Replacing residues on a nanobody against a MoaD/ThiS family protein

The target is a MoaD/ThiS family protein from Thermoprotei: MRFCAELLGNLGRSTGGEVCVELEECVEVAEVVGRVLRALGIPLDPEELLVTGEEGEPLPAKVTTCQVGRVRIVRLYRGG

The starting nanobody is: QVQLQESGGGLVQTGGSLRLSCKASGRTSSIRMVAWSRQAPGKQREFVASILASDGSTYYSGSVKGRFTVSRDNAKETVYLQMNDLKPEDSAVYYCAAVIPRRVSAGYVNDIYWGRGTQVTVSS

The two are predicted to dock like this:
Amino acid sequence: MRFCAELLGNLGRSTGGEVCVELEECVEVAEVVGRVLRALGIPLDPEELLVTGEEGEPLPAKVTTCQVGRVRIVRLYRGG
Amino acid sequence: QVQLQESGGGLVQTGGSLRLSCKASGRTSSIRMVAWSRQAPGKQREFVASILASDGSTYYSGSVKGRFTVSRDNAKETVYLQMNDLKPEDSAVYYCAAVIPRRVSAGYVNDIYWGRGTQVTVSS
Repeated sequence: MRFCAELLGNLGRSTGGEVCVELEECVEVAEVVGRVLRALGIPLDPEELLVTGEEGEPLPAKVTTCQVGRVRIVRLYRGG
Repeated sequence: QVQLQESGGGLVQTGGSLRLSCKASGRTSSIRMVAWSRQAPGKQREFVASILASDGSTYYSGSVKGRFTVSRDNAKETVYLQMNDLKPEDSAVYYCAAVIPRRVSAGYVNDIYWGRGTQVTVSS
């Protein structure tokens, strides 16, 4: 199954704004987002990043890739 | 530990306006997003709008975009939902939620704290 993460703002410059992965089974979104960020060299820091659904909605802690196929990764602090 | 209190709900005619408030208390410095959701009888809770604590960026569901505006007053730790051009299908209990991300050993999770809700009823 395919899961995609849209990286907004300057997070998306080097990746074209979206990263998709193929998965053999349902995985918690929290875990697969961690895998994507590590593969891109982006630190997983809850003070700097937030993961939302496609419309910007909050995602529950236990949501899986079988329940959602696409998320947004939003930077919380930038510039400055 | 975050507590949320919604207010401002009520009865309004089609085409009218209401402004909802969501006041946060407790450990509010960790809140990264405040979201509004709503639930009508017999339906699932649906996303309405959200605002980021960091830069105030806002997001809206397609059903409310252009009619509703979310905003915040950091000094009062309050988030508002201005609802204009209200329709009977907007009738619901409206909830605010505070979103606090945290790191866990397997990755990253959102802790979500819900308010008790405020009823909005739009009459035809």

We number each chain sequentially, without an antibody numbering scheme. The structures and outcomes all come from computational prediction, and real binding may differ.

Let's look at the site. The target offers a strand, Leu49 to Thr52, flanked by loops bearing Pro46 and Pro58. The nanobody's CDR3 lies along it, hydrogen bonding to the backbone through Tyr108 and Asn110. Met33 of CDR1 rests on target Leu50, Thr52 and Pro58, while CDR2 reaches target Gly56 and Leu76. Each trial is compared with the best design so far, which we call the baseline.

Trial 1. We begin with Arg32 to Phe in CDR1 and Pro101 to Ala in CDR3. Of the two designs, the baseline is predicted to bind far better. Arg32 lies against target Leu76, and Pro101 against target Pro46. The variant has no reliable docked position, and either replacement could be responsible.

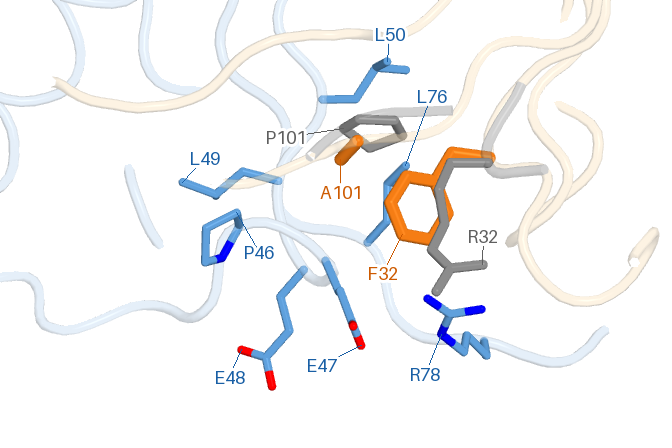
Arg32 to Phe and Pro101 to Ala near target Pro46 and Leu76, with old side chains gray, new ones orange and target residues blue. Only one of the repeated predictions is pictured each time, with dashes for its possible hydrogen bonds; the text follows the consensus of the predictions, so the two can differ.

Trial 2. Once Ala106 to Ser is in CDR3, predicted affinity is about the same. Alanine only grazes target Glu31, and serine brushes Ala30, Glu31, Gly34 and Arg38 of that helix. The added hydroxyl finds no firm partner, and we keep the baseline.

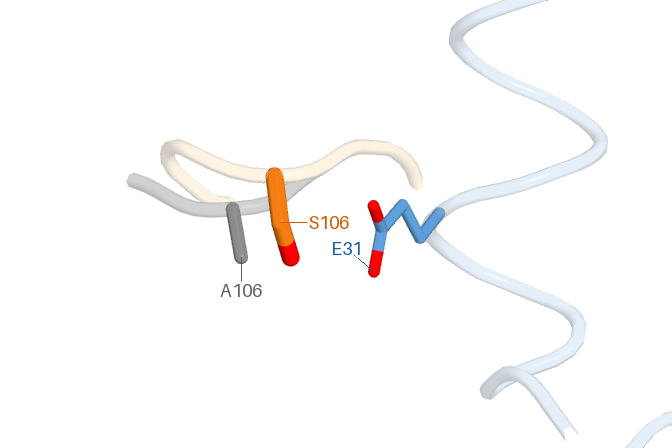
Ala106 to Ser beside target Glu31.

Trial 3. Next, Met33 to Tyr: modelled binding deteriorates. Tyrosine keeps methionine's contacts with target Leu50, Thr52 and Pro58, and adds a hydrogen bond to the Glu57 backbone. But nanobody Asn110 loses its bond to target Leu59. The rigid ring may disturb a fit that flexible methionine allows.

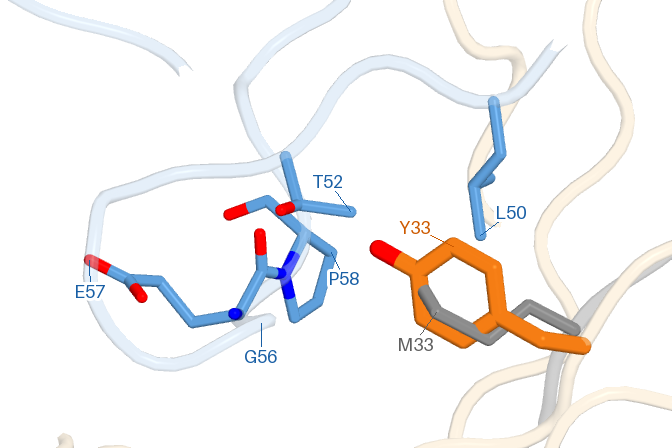
Met33 to Tyr among target Leu50, Thr52, Glu57 and Pro58.

Trial 4. Against the baseline, Gly107 to Ala with Tyr108 to Ala ties on predicted affinity. Ala108 retains target Leu44 but gives up tyrosine's hold on Pro46 and Leu49 through Val51. Meanwhile Ala107 settles on target Ala30, which glycine only skims, and nanobody Leu52 meets target Leu76. These gains may offset the loss. The baseline stays.

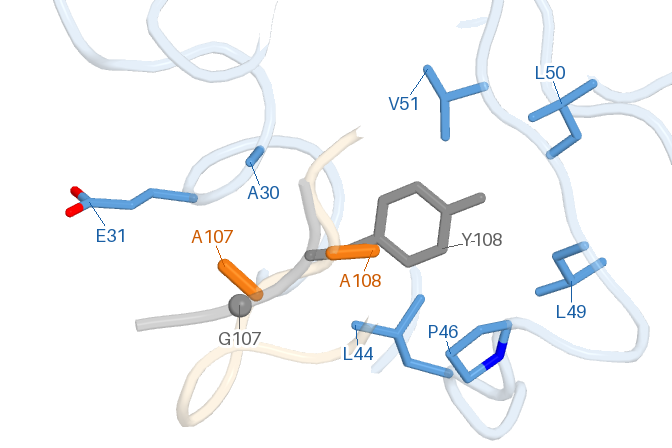
Gly107 to Ala and Tyr108 to Ala near target Ala30, Leu44 and Leu50.

Trial 5. Between the baseline and a variant with Arg103 to Lys and Val109 to Pro, the expected better binder is the baseline. Lys103 lets go of target Pro46. Pro109 adds target Ala30 to valine's Ala61 contact, but nanobody Tyr108 and Asn110 lose their bonds to the target backbone. Proline's constrained backbone plausibly pulls these neighbors out of line.

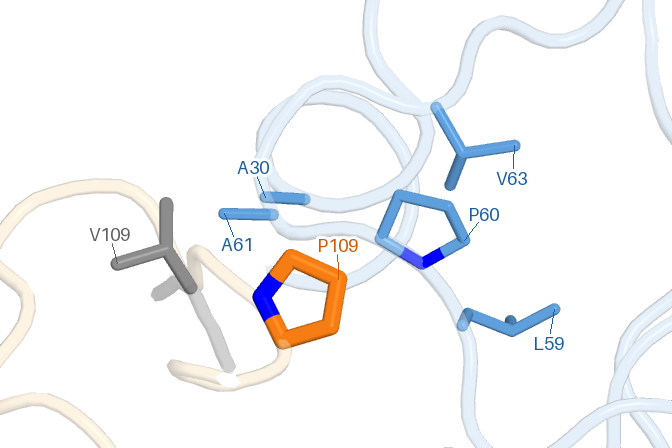
Val109 to Pro near target Ala30 and Ala61.

Trial 6. With Met33 to Tyr and Gly107 to Asp together, computed affinity is lower. No dependable complex emerges. Tyr33 alone still docks in trial 3, so the aspartate may add trouble by bringing negative charge near target Glu31.

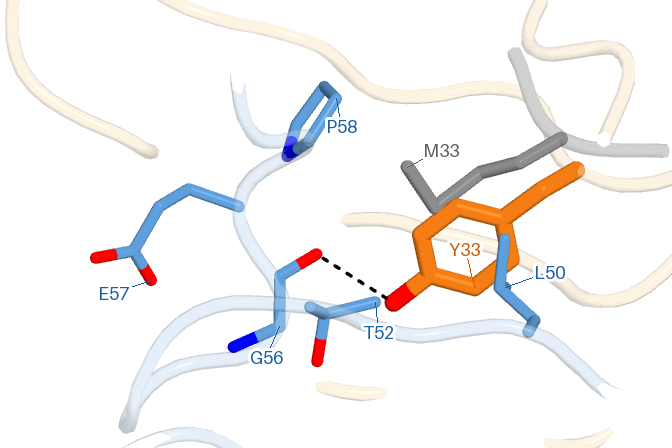
Met33 to Tyr beside target Leu50, Thr52 and Pro58.

Trial 7. Now Pro101 to His and Arg102 to Ile: predicted binding deteriorates sharply. In the baseline, Pro101 sits on target Pro46, with Arg102 at its fringe. The variant cannot be placed with confidence. Proline may help shape CDR3, though we cannot separate the replacements.

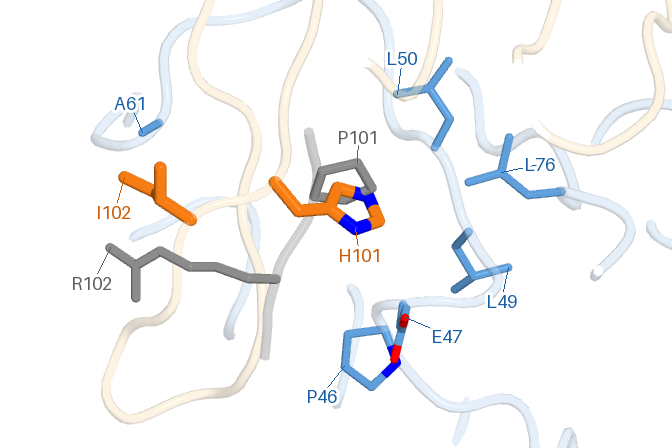
Pro101 to His and Arg102 to Ile near target Pro46 and Glu47.

Trial 8. The variant with Arg32 to Tyr and Tyr108 to Ser loses heavily on predicted affinity. The original residues cover target Leu76 and the Leu49 to Val51 strand, respectively, and the variant's docking is uncertain. Since a small residue at 108 is tolerated in trial 4, some suspicion falls on the ring at 32.

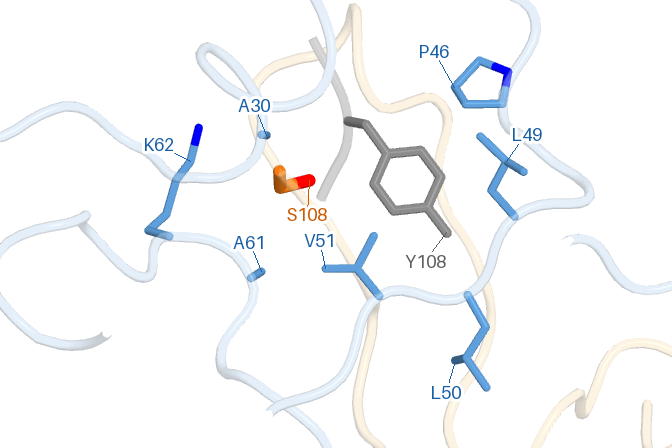
Tyr108 to Ser near target Pro46, Leu49, Leu50 and Val51.

Trial 9. Compare the baseline with Ser50 to His in CDR2, and neither is predicted to bind better. Histidine keeps serine's hydrogen bond to the target Gly56 backbone and also leans on that residue. Nanobody Tyr59 gains target Glu55 and Arg72, while nanobody Ile112 takes over from Phe47 on target Pro58. The reshuffle brings no net benefit, so Ser50 stays.

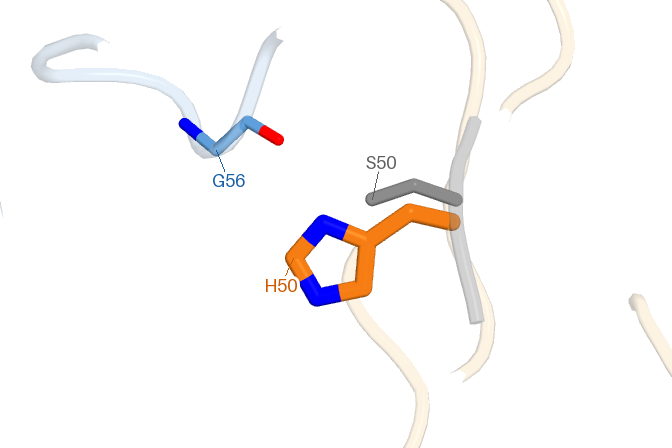
Ser50 to His beside target Gly56.

Trial 10. Once Asn110 to Tyr and Ile112 to Leu are in CDR3, expected affinity is much lower. Asn110 normally hydrogen bonds to the backbone of target Val51 and Leu59, while Ile112 makes only glancing contact. The variant has no convincing pose, most likely because a bulky ring cannot reproduce the small amide's bonds.

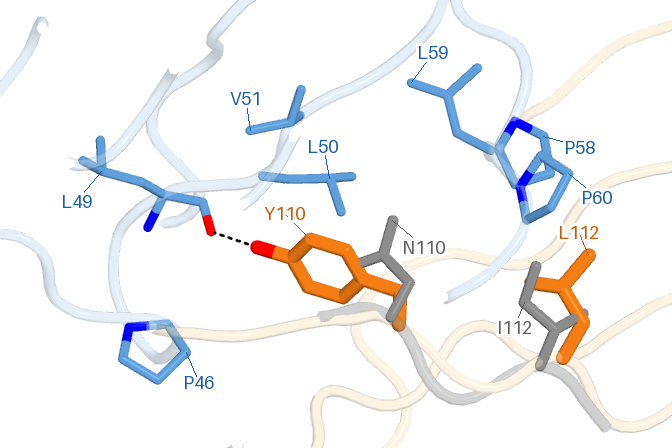
Asn110 to Tyr and Ile112 to Leu near target Val51, Pro58 and Leu59.

Trial 11. Here is Gly107 to Leu: modelled binding improves. Glycine hardly reaches the target, whereas leucine packs against helix residues Ala30 and Glu31. Covering that surface apparently outweighs nanobody Tyr108 slipping off target Pro46. We carry Leu107 into the new baseline.

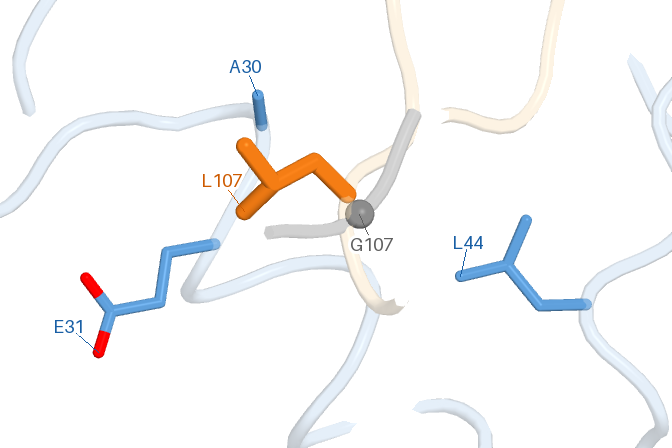
Gly107 to Leu against target Ala30 and Glu31.

Trial 12. Against this baseline, Ser54 to Arg with Val99 to Leu loses on predicted affinity. Arg54 keeps serine's contacts with target Leu76 and Tyr77 and bonds to the backbone of Glu47 and Leu76. Both it and nanobody Arg32 form salt bridges with target Glu47. Leu99, like valine, rests on target Pro58. These contacts do not explain the decline.

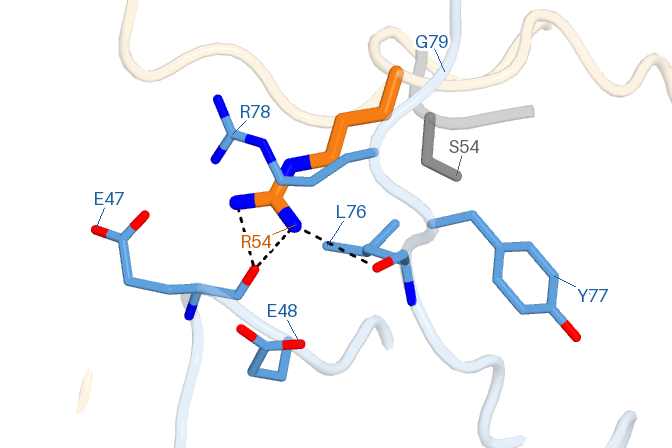
Ser54 to Arg near target Glu47, Leu76 and Tyr77.

Trial 13. Set Asp55 to Glu with Leu107 to Arg beside the baseline, and neither is the better predicted binder. Nanobody Glu55 reaches target Tyr77, where aspartate has no lasting contact. Arg107 keeps target Ala30 and trades Glu31 packing for a salt bridge with Glu28. Nanobody Arg32 again pairs with target Glu47. Exposed salt bridges often yield little in water, which may apply here. We keep the baseline.

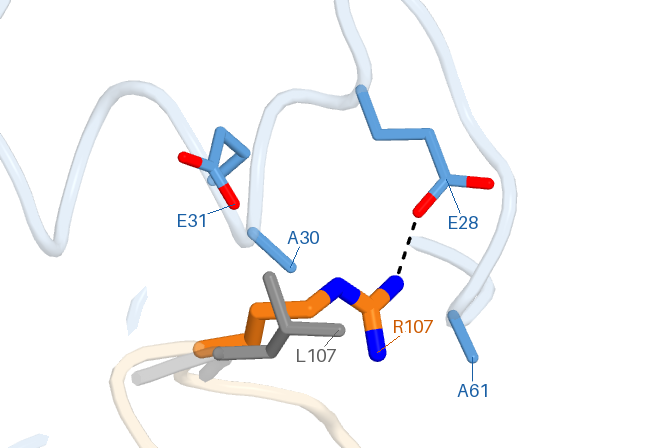
Leu107 to Arg near target Glu28, Ala30 and Glu31.

Trial 14. With Pro101 to Glu and Arg102 to Lys in place, computed affinity is far lower. Baseline Pro101 nestles against target Pro46 and Leu50, and the variant has no trustworthy pose. Every variant lacking this proline has fared similarly, suggesting that its ring matters, although each carries a second replacement.

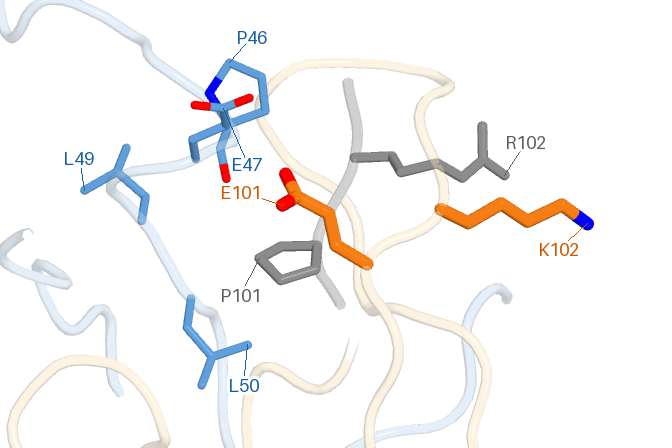
Pro101 to Glu and Arg102 to Lys near target Pro46, Glu47 and Leu50.

Trial 15. Now Ser50 to Asn and Tyr108 to Met: predicted binding improves. Asn50 preserves the bond to target Gly56. Tyr108 has been touching target Val33, Leu44, Leu50 and Val51, with hydrogen bonds to the backbone of Ala30, Leu49 and Val51. Methionine gives up those bonds and lies along target Leu44, Asp45, Pro46 and Leu49. Its flexible, nonpolar chain may fit this loop better, but neither replacement is tested alone. Both join the baseline.

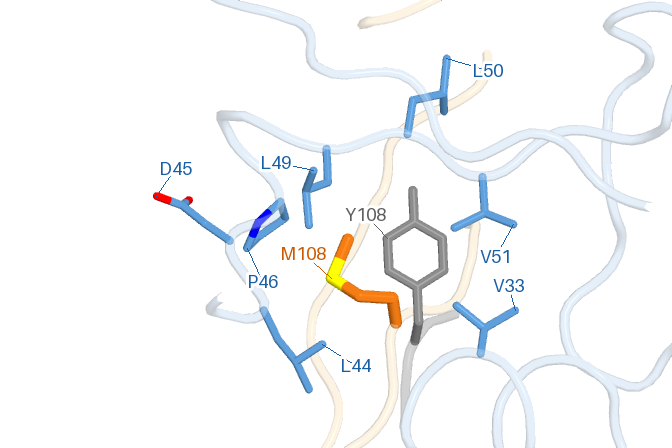
Tyr108 to Met beside target Leu44, Asp45, Pro46 and Leu49.

Trial 16. The variant with Arg32 to Lys and Tyr59 to Trp wins on predicted affinity. Lys32 keeps arginine's contact with target Leu76 and adds a salt bridge to Glu47. In CDR2, Trp59 covers target Leu8 and Val74, where tyrosine only skirts the surface. Either could help, though a Glu47 salt bridge accompanies no gain in trials 12 and 13. Both go forward.

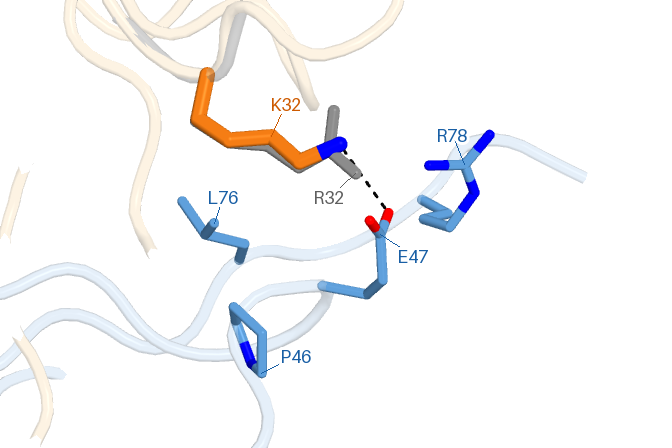
Arg32 to Lys near target Glu47 and Leu76.

Trial 17. Of the baseline and a variant with Trp59 to Tyr and Arg102 to Asp, the baseline is expected to bind better. Tyrosine gives up the packing on target Leu8 and Val74, while residue 102 stays marginal to target Pro46. This supports a role for the larger ring, although aspartate near the target's acidic loop may also cost something.

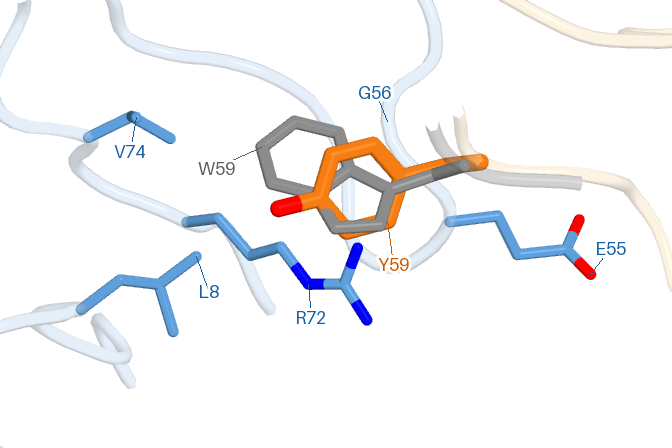
Trp59 to Tyr near target Leu8, Arg72 and Val74.

Trial 18. Once Leu107 to Tyr is in the sequence, modelled affinity is essentially unchanged. Both side chains cover target Ala30 and Glu31, so reaching the helix seems to matter more than exact shape. Leucine stays.

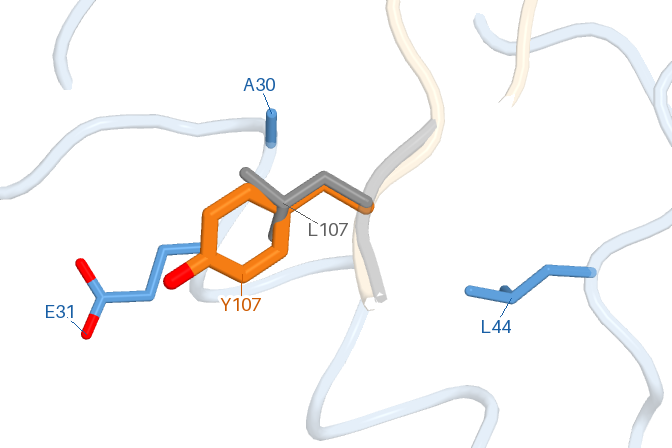
Leu107 to Tyr against target Ala30 and Glu31.

Trial 19. Consider Met108 to Glu: predicted binding deteriorates severely. Methionine lies on target Leu44, Asp45, Pro46 and Leu49, whereas the variant lacks a credible docked position. A negative charge probably suits this partly nonpolar, partly acidic patch poorly.

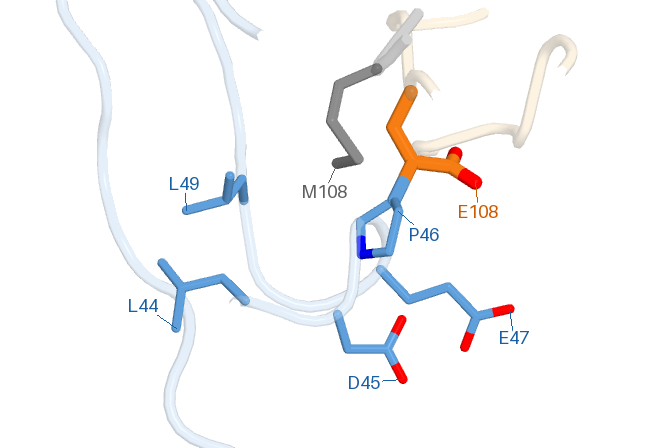
Met108 to Glu near target Leu44, Asp45, Pro46 and Leu49.

The best design overall comes from trial 16 and carries Arg32 to Lys, Ser50 to Asn, Tyr59 to Trp, Gly107 to Leu and Tyr108 to Met. It has a confidently modelled interface and is predicted to bind far better than the start.

Its sequence is: QVQLQESGGGLVQTGGSLRLSCKASGRTSSIKMVAWSRQAPGKQREFVANILASDGSTWYSGSVKGRFTVSRDNAKETVYLQMNDLKPEDSAVYYCAAVIPRRVSALMVNDIYWGRGTQVTVSS

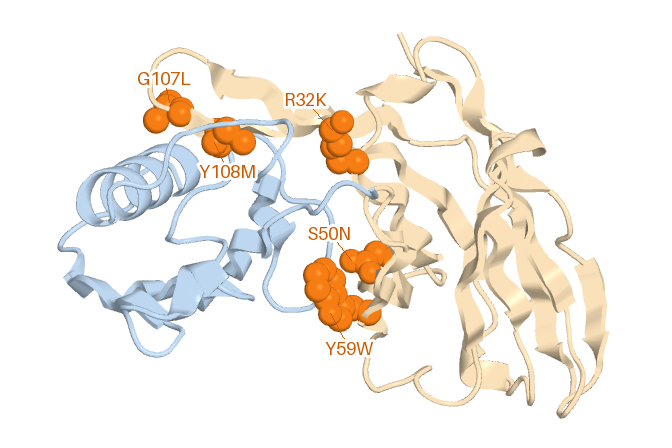
The final complex, with the target pale blue, the nanobody pale orange and side chains that differ from the start as orange spheres.

So what does this target want from a binder? The predictions favor keeping the nanobody's core: Met33 over target Leu50 and Pro58, Pro101 against target Pro46, and Asn110 bonded to the backbone of target Val51 and Leu59. Around it, they favor a substantial side chain such as leucine at 107, covering target Ala30 and Glu31. With less certainty, because these arrive in pairs, they favor methionine at 108 along the target's Leu44 loop, tryptophan at 59 over target Leu8 and Val74, lysine at 32 near target Glu47, and a hydrogen bond donor at 50 for target Gly56.

They argue against tyrosine at 33 and glutamate at 108 and, more tentatively, against aromatic rings at 32 or 110, aspartate at 107 and proline at 109. Extra salt bridges and hydrogen bonds do not reliably raise predicted affinity, and covering nonpolar surface while preserving the core looks the better route.